# An antibody Fv against a DUF2007 domain, variant by variant

The surface covered by this antibody Fv spanned a beta strand, a neighboring helix and the C-terminal tail of its target, a DUF2007 domain-containing protein from Bacteroidota. All structures and binding effects described here were computed rather than measured.

Target sequence: MQKDWVLIYTTTNNNSAQIVKSVLGSEGINAVVVNKRDSMNLHLNNASVELYVKSNDAIKAVNIINKNEL

Starting Fv: VH: EVQLLESGGGLVQPGGSLRLSCAASGFTVRSYFMSWVRQAPGKGLEWVSSILPQSTNTYYADSVKGRFTISRDNSKNTLYLQMNSLRAEDTAVYYCARGKDNGSTIIKRLDVWGQGTTVTVSS VL: QAVLTQPASLSASPGASASLTCTLRSGISVSDNVIYWYQQKPGSPPQYLLRYYSDSNKQQGSGVPSRFSGSKDASANAGILLISGLQSEDEADYYCMILALNSIVFGGGTKLTVL

Numbering runs sequentially along each chain, and antibody residues are marked heavy-chain or light-chain. Initially, CDR-H3 lay along the target strand from Leu7 to Thr11, while the light chain covered the helix around Asn66 and Lys67. Each variant was built on and compared with the best design so far, called the reference.

## Heavy-chain S55H

Heavy-chain Ser55, in CDR-H2, had no consistent contact with the target. Histidine was predicted to be neutral and was not kept. It packed against and hydrogen-bonded to target Thr10, but heavy-chain Ser104 lost its packing on target Thr11, perhaps offsetting the gain.

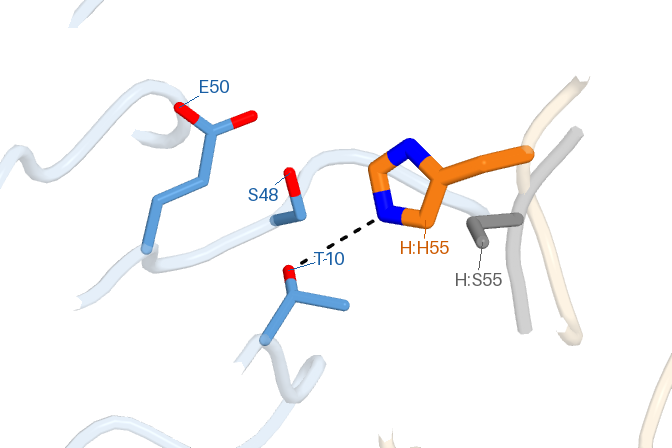
Heavy-chain S55H, with the old side chain gray, the new one orange, and target Thr10, Ser48 and Glu50 blue. In every panel, a dashed line is a polar contact in that particular model; only those that persist from model to model count as bonds in the text.

## Heavy-chain I107E and light-chain L101F

Heavy-chain Ile107 (CDR-H3) grazed target Asn66, and light-chain Leu101 (CDR-L3) rested on target Ala58. The pair was predicted to weaken binding and was dropped. The complex could not be modelled reliably, so contacts offered no explanation.

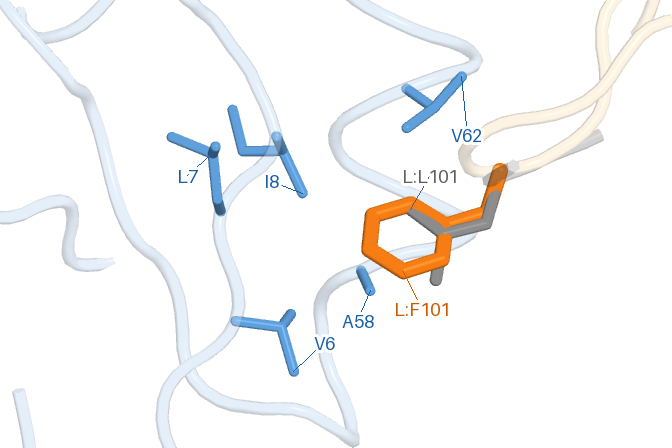
Light-chain L101F with target Val6, Leu7, Ile8, Ala58 and Val62.

## Heavy-chain N57Y and I106T

Heavy-chain Asn57 (CDR-H2) only just reached target Leu7 and Glu50, while heavy-chain Ile106 (CDR-H3) lay against target Leu7, Ile8 and Tyr9. The substitutions were predicted to strengthen binding greatly, and this variant became the reference.

The new tyrosine packed against target Leu7 and Glu50 and hydrogen-bonded to the latter, while the smaller threonine retained only Tyr9. Backbone pairing with target Thr10 passed from heavy-chain Ser104 to Thr105. A ring tipped with a hydroxyl plausibly suited this partly nonpolar, partly acidic patch, although neither substitution was tested alone.

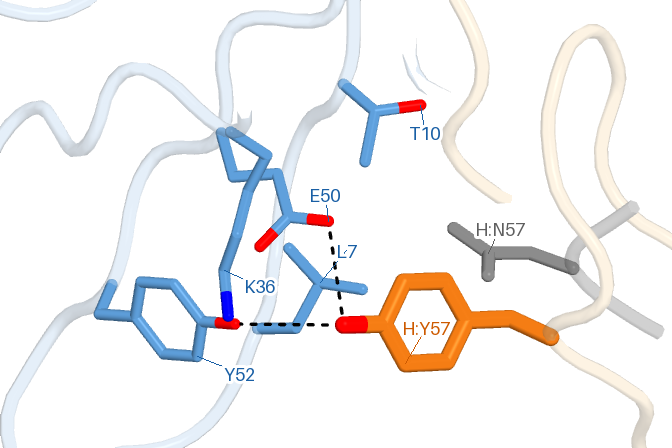
Heavy-chain N57Y with target Leu7, Thr10, Lys36, Glu50 and Tyr52.

## Light-chain N33D

Light-chain Asn33, in CDR-L1, brushed target Asn63. Aspartate was predicted to be tolerated, leaving the reference unchanged. The contact stayed marginal, probably too slight for the added charge to matter.

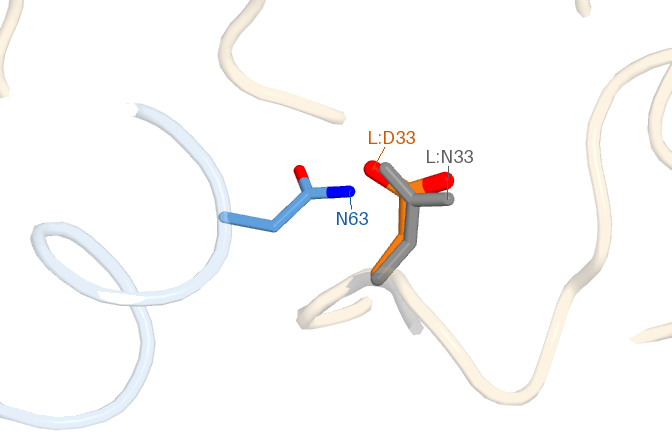
Light-chain N33D with target Asn63.

## Heavy-chain S104M

In CDR-H3, heavy-chain Ser104 touched target Tyr9 and hydrogen-bonded to the backbone of target Leu70. Methionine was predicted to be deleterious and was discarded. It lay against target Thr11 and Thr12 instead, and heavy-chain Thr105 lost packing and side-chain hydrogen bonds with target Thr10. The longer residue apparently both removed a polar anchor and disturbed its neighbor.

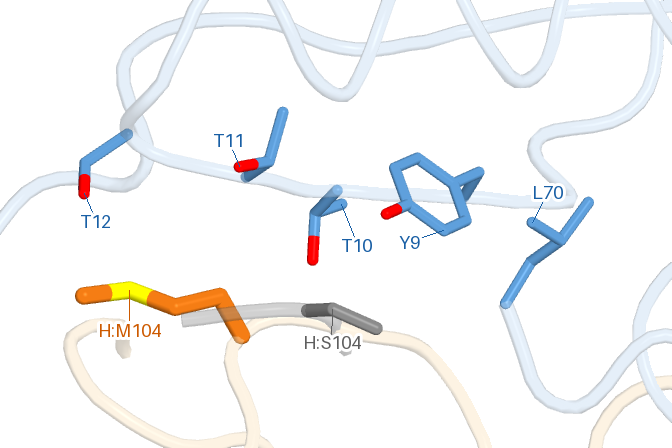
Heavy-chain S104M with target Tyr9, Thr10, Thr11, Thr12 and Leu70.

## Light-chain D32S and L99Q

The backbone of light-chain Asp32 (CDR-L1) hydrogen-bonded to target Asn63, and light-chain Leu99 (CDR-L3) sat against target Asn66. This variant was predicted to be severely damaging and was set aside.

Both new residues made only glancing contact with the helix. Light-chain Tyr36 gained a hydrogen bond to target Asn66, but heavy-chain Lys108 lost its bond to the backbone of target Leu70. A looser fit on the helix was a likely cause, attributable to either substitution or both.

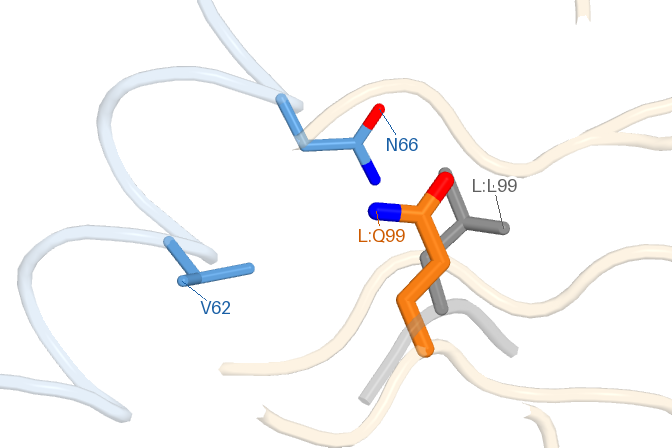
Light-chain L99Q with target Val62 and Asn66.

## Heavy-chain T106P and light-chain A100D

Heavy-chain Thr106 leaned on target Tyr9, and light-chain Ala100 (CDR-L3) skimmed target Val62. Binding was predicted to weaken sharply, so the reference stood.

Proline contacted target Ile65 instead of Tyr9, and heavy-chain Thr105 lost its packing on target Thr10. Proline may have distorted the loop by restricting its backbone, while aspartate, still near target Val62, may have put a charge in unfavorably nonpolar surroundings.

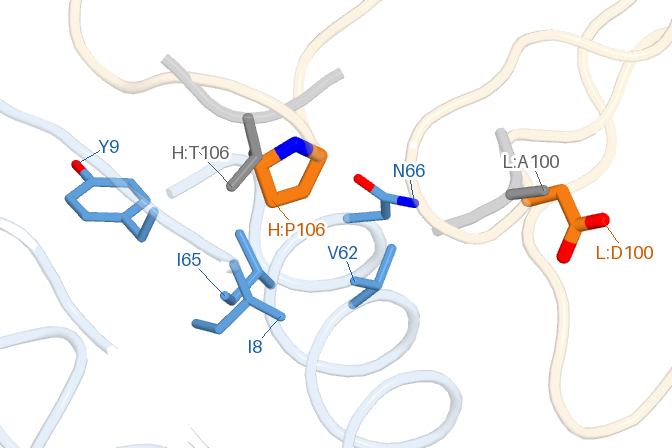
Heavy-chain T106P and light-chain A100D with target Ile8, Tyr9, Val62, Ile65 and Asn66.

## Light-chain N33Q and Y53D

Light-chain Asn33 lightly touched target Asn63, while light-chain Tyr53 (CDR-L2) packed against and hydrogen-bonded to target Lys67. The combination was predicted to be advantageous and became the reference.

Aspartate kept the packing and formed a salt bridge with target Lys67, while glutamine grazed Asn63 and Lys67. The backbone of light-chain Ser31 also bonded to that lysine, although heavy-chain Ser104 and Thr105 lost hydrogen bonds. Charge pairing may have helped, but its share could not be separated from the glutamine's.

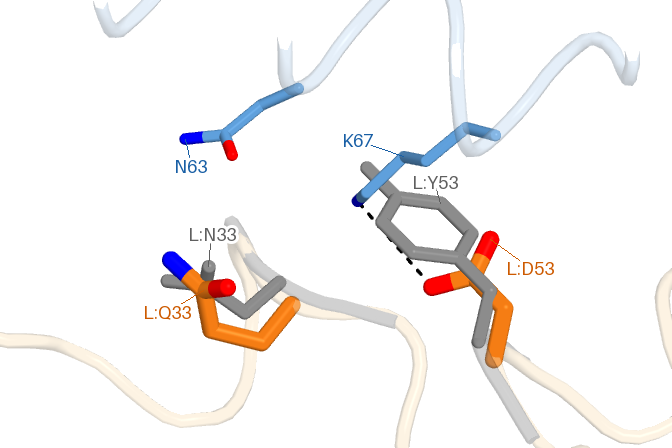
Light-chain Y53D and N33Q with target Asn63 and Lys67.

## Heavy-chain Q54G

Heavy-chain Gln54, in CDR-H2, made backbone-to-backbone hydrogen bonds with target Asn46 and Ala47. Glycine was predicted to be neutral and was not adopted. Only a faint contact with target Asn46 remained, suggesting that those bonds contributed little net stability.

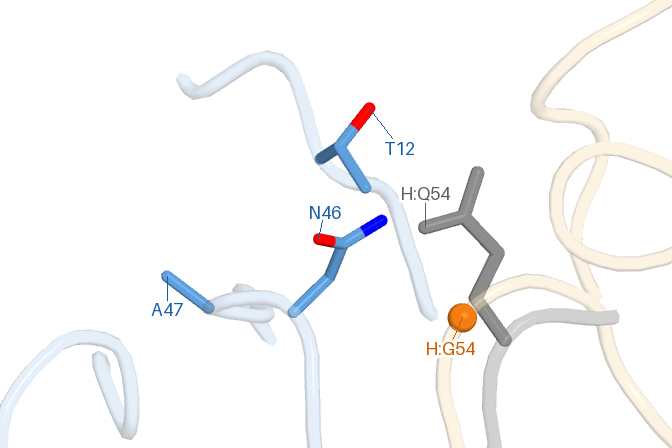
Heavy-chain Q54G with target Thr12, Asn46 and Ala47.

## Heavy-chain L52A and light-chain D32R

Heavy-chain Leu52 (CDR-H2) had slight contact with target Thr10, as did light-chain Asp32 with target Asn63 and Lys67. The pair was predicted to be strongly deleterious and was dropped.

Alanine lost touch with the target. Arginine packed against target Asn63 and bonded to it through the backbone, but also approached target Lys60. Repulsion between these positive charges, or the missing leucine bulk, may have outweighed the contacts that heavy-chain Thr105 regained with target Thr10.

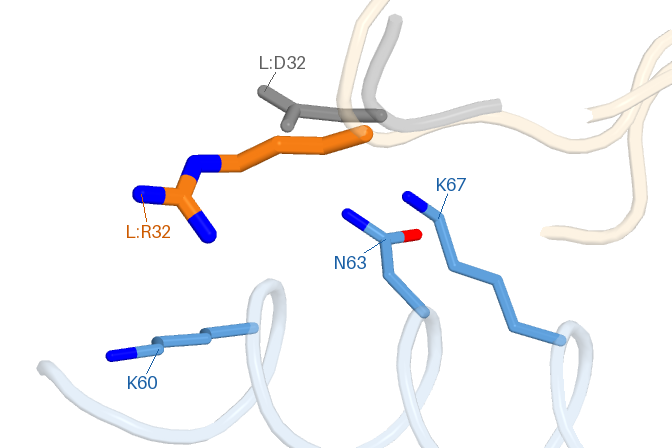
Light-chain D32R with target Lys60, Asn63 and Lys67.

## Heavy-chain T105Y and T106V

Both heavy-chain threonines rested on target Tyr9, and Thr105 also paired its backbone with that of target Thr10. The substitutions were predicted to be tolerated, without displacing the reference. Tyrosine kept the backbone bond and spread across target Thr10, Thr11 and Thr12. Valine stayed on target Tyr9, probably because it resembles threonine in shape.

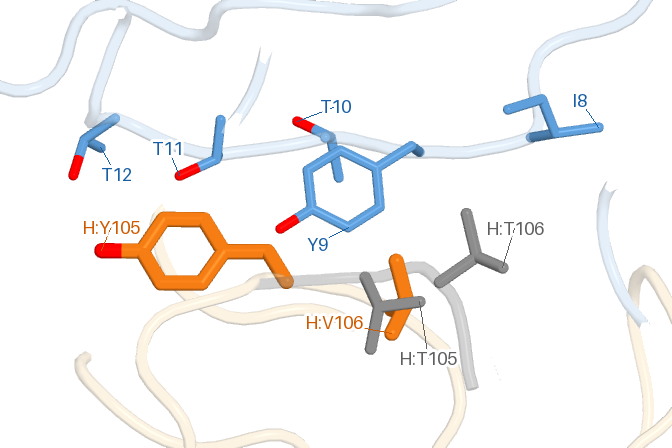
Heavy-chain T105Y and T106V with target Ile8 through Thr12, the old binder superimposed on the new pose.

## Heavy-chain I107F

Heavy-chain Ile107 sat at the fringe of target Asn66. Phenylalanine was predicted to be beneficial, and this variant became the reference.

The ring also scarcely reached target Asn66, so direct contact did not explain the gain. However, heavy-chain Ser104 recovered its hydrogen bond to the backbone of target Leu70, and heavy-chain Thr105 its side-chain bonds to target Thr10. The larger nonpolar residue may have supported the loop indirectly.

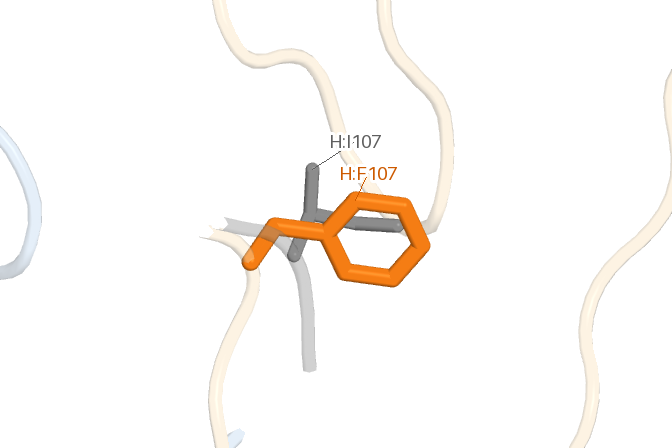
Heavy-chain I107F, with no target residue near enough to be drawn.

## Heavy-chain R30Q and light-chain R51S

Heavy-chain Arg30 (CDR-H1) hydrogen-bonded to target Asn46, and light-chain Arg51, a framework residue, packed against target Glu69 in a salt bridge. Replacing both was predicted to be damaging, so the arginines stayed. Glutamine merely brushed target Asn45, and serine had no lasting contact. The lost salt bridge was a plausible cause, though the lost hydrogen bond could also have mattered.

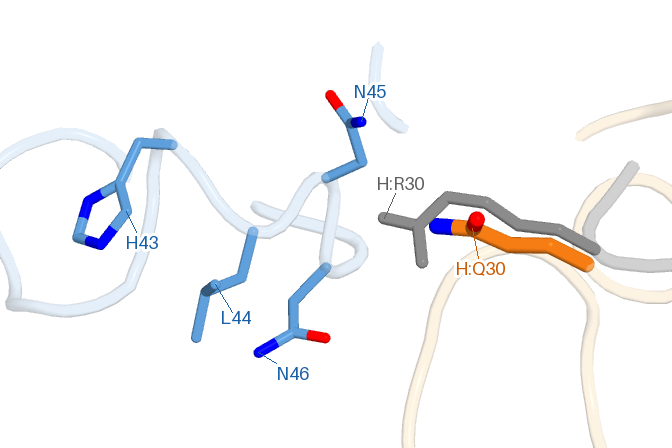
Heavy-chain R30Q with target His43, Leu44, Asn45 and Asn46.

## Heavy-chain Q54L and light-chain D53Y

Heavy-chain Gln54 touched target Thr12 and paired with the backbone of target Asn46 and Ala47, while light-chain Asp53 bridged to target Lys67. The variant was predicted to be neutral and was not carried forward.

Leucine preserved the backbone bonds and packed against target Asn46. The restored tyrosine traded the salt bridge for a hydrogen bond, and light-chain Ser31 lost its bond to target Lys67. Either tyrosine served about as well as aspartate, or leucine compensated.

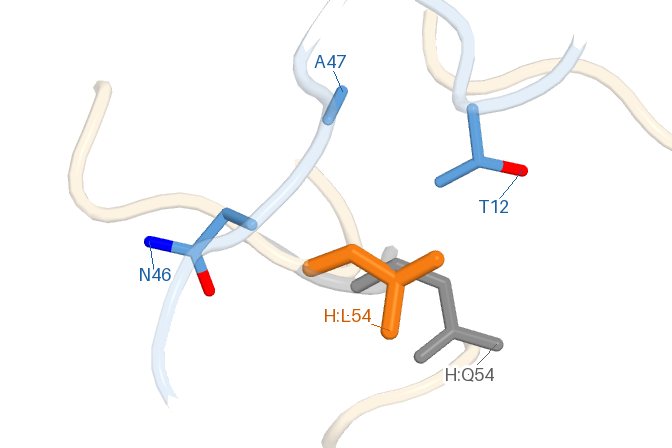
Heavy-chain Q54L with target Thr12, Asn46 and Ala47.

## Heavy-chain T105I

Heavy-chain Thr105 packed against target Thr10 and Thr11 and hydrogen-bonded to both. Isoleucine was predicted to weaken binding and was discarded. Packing and a backbone bond survived, but the side-chain hydrogen bonds vanished, suggesting that the hydroxyl mattered. The tyrosine tolerated earlier had offered broader packing, and its reference had lacked those bonds anyway.

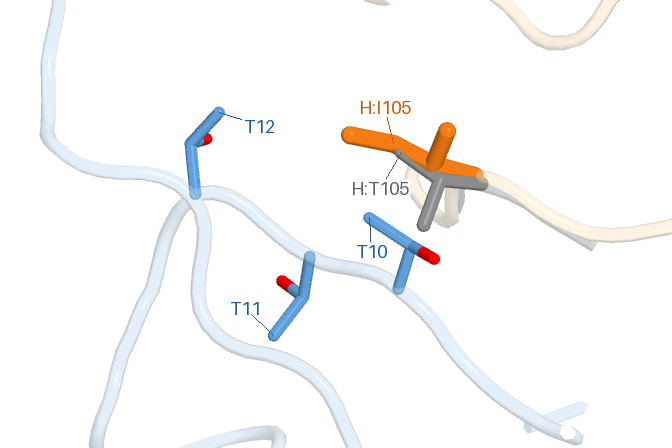
Heavy-chain T105I with target Thr10, Thr11 and Thr12.

## Heavy-chain Q54G and light-chain L99P

Heavy-chain Gln54 contacted target Thr12, Asn46 and Ala47, while light-chain Leu99 held target Asn66 through packing and a backbone hydrogen bond. This pair was predicted to be highly damaging and was dropped.

The Fv shifted on the target. Proline, which has no backbone NH, kept the packing but not the bond, and glycine bonded to target Ser48. Heavy-chain Ser104 and Thr105 lost hydrogen bonds, although heavy-chain Arg109 gained a salt bridge with target Glu69. Since Q54G alone had been neutral in an earlier reference, proline was the likelier cause.

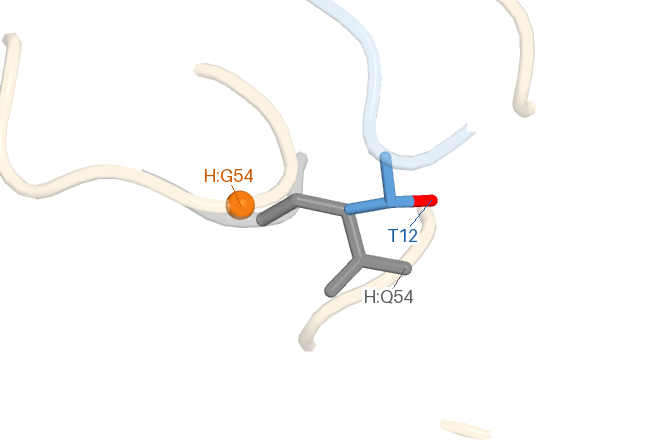
Heavy-chain Q54G with target Thr12, the old binder superimposed on the new pose.

## Light-chain D32F and A100G

Light-chain Asp32 grazed target Asn63 and Lys67, and light-chain Ala100 just reached target Val62. The substitutions were predicted to be deleterious and were not kept. Both contacts stayed marginal, and light-chain Leu101 gained packing on target Val6, so the contacts did not explain the loss.

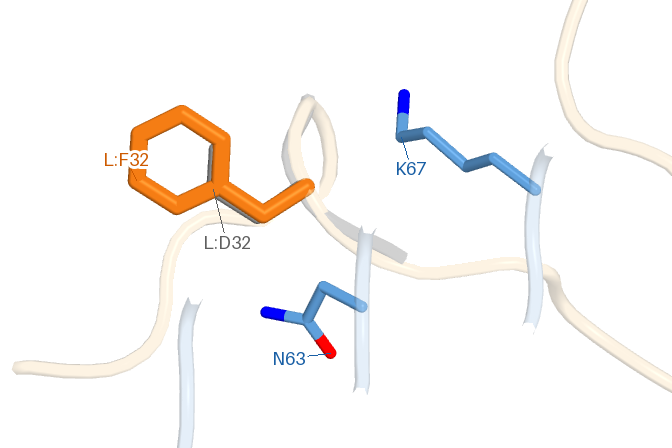
Light-chain D32F with target Asn63 and Lys67.

## The resulting design and what the target favored

The best design was the I107F variant, carrying heavy-chain N57Y, I106T and I107F with light-chain N33Q and Y53D. It was predicted to bind far better than the start, with a confidently modelled interface.

Final Fv: VH: EVQLLESGGGLVQPGGSLRLSCAASGFTVRSYFMSWVRQAPGKGLEWVSSILPQSTYTYYADSVKGRFTISRDNSKNTLYLQMNSLRAEDTAVYYCARGKDNGSTTFKRLDVWGQGTTVTVSS VL: QAVLTQPASLSASPGASASLTCTLRSGISVSDQVIYWYQQKPGSPPQYLLRYDSDSNKQQGSGVPSRFSGSKDASANAGILLISGLQSEDEADYYCMILALNSIVFGGGTKLTVL

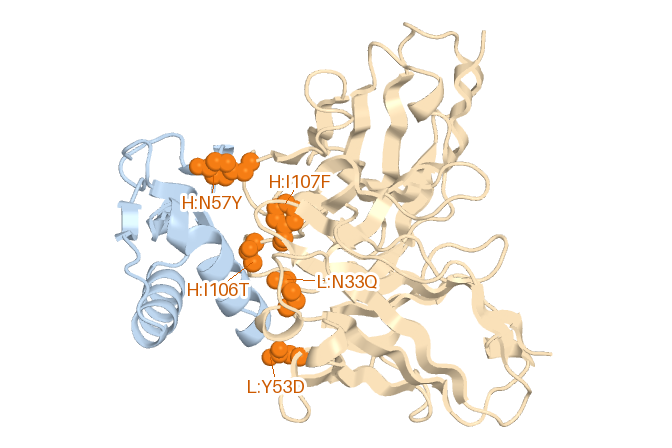
The final complex, with the target pale blue, the binder pale orange and side chains that differ from the start as orange spheres.

Along the target strand, the predictions favored heavy-chain Tyr57 over target Leu7 and Glu50, and small hydroxyl-bearing residues at heavy-chain 104 and 105 for bonding to target Leu70 and Thr10. Threonine or valine at heavy-chain 106 suited target Tyr9, and phenylalanine was preferred at heavy-chain 107. Heavy-chain 54 and 55 were permissive.

Along the helix and tail, they favored light-chain Leu99 against target Asn66, light-chain Arg51 opposite target Glu69, and aspartate or tyrosine at light-chain 53 as a partner for target Lys67.

They disfavored methionine at heavy-chain 104 and isoleucine at heavy-chain 105. Paired substitutions also argued, less conclusively, against proline at heavy-chain 106 or light-chain 99, acidic residues at heavy-chain 107 or light-chain 100, and replacing light-chain Asp32, particularly with a positive charge near target Lys60.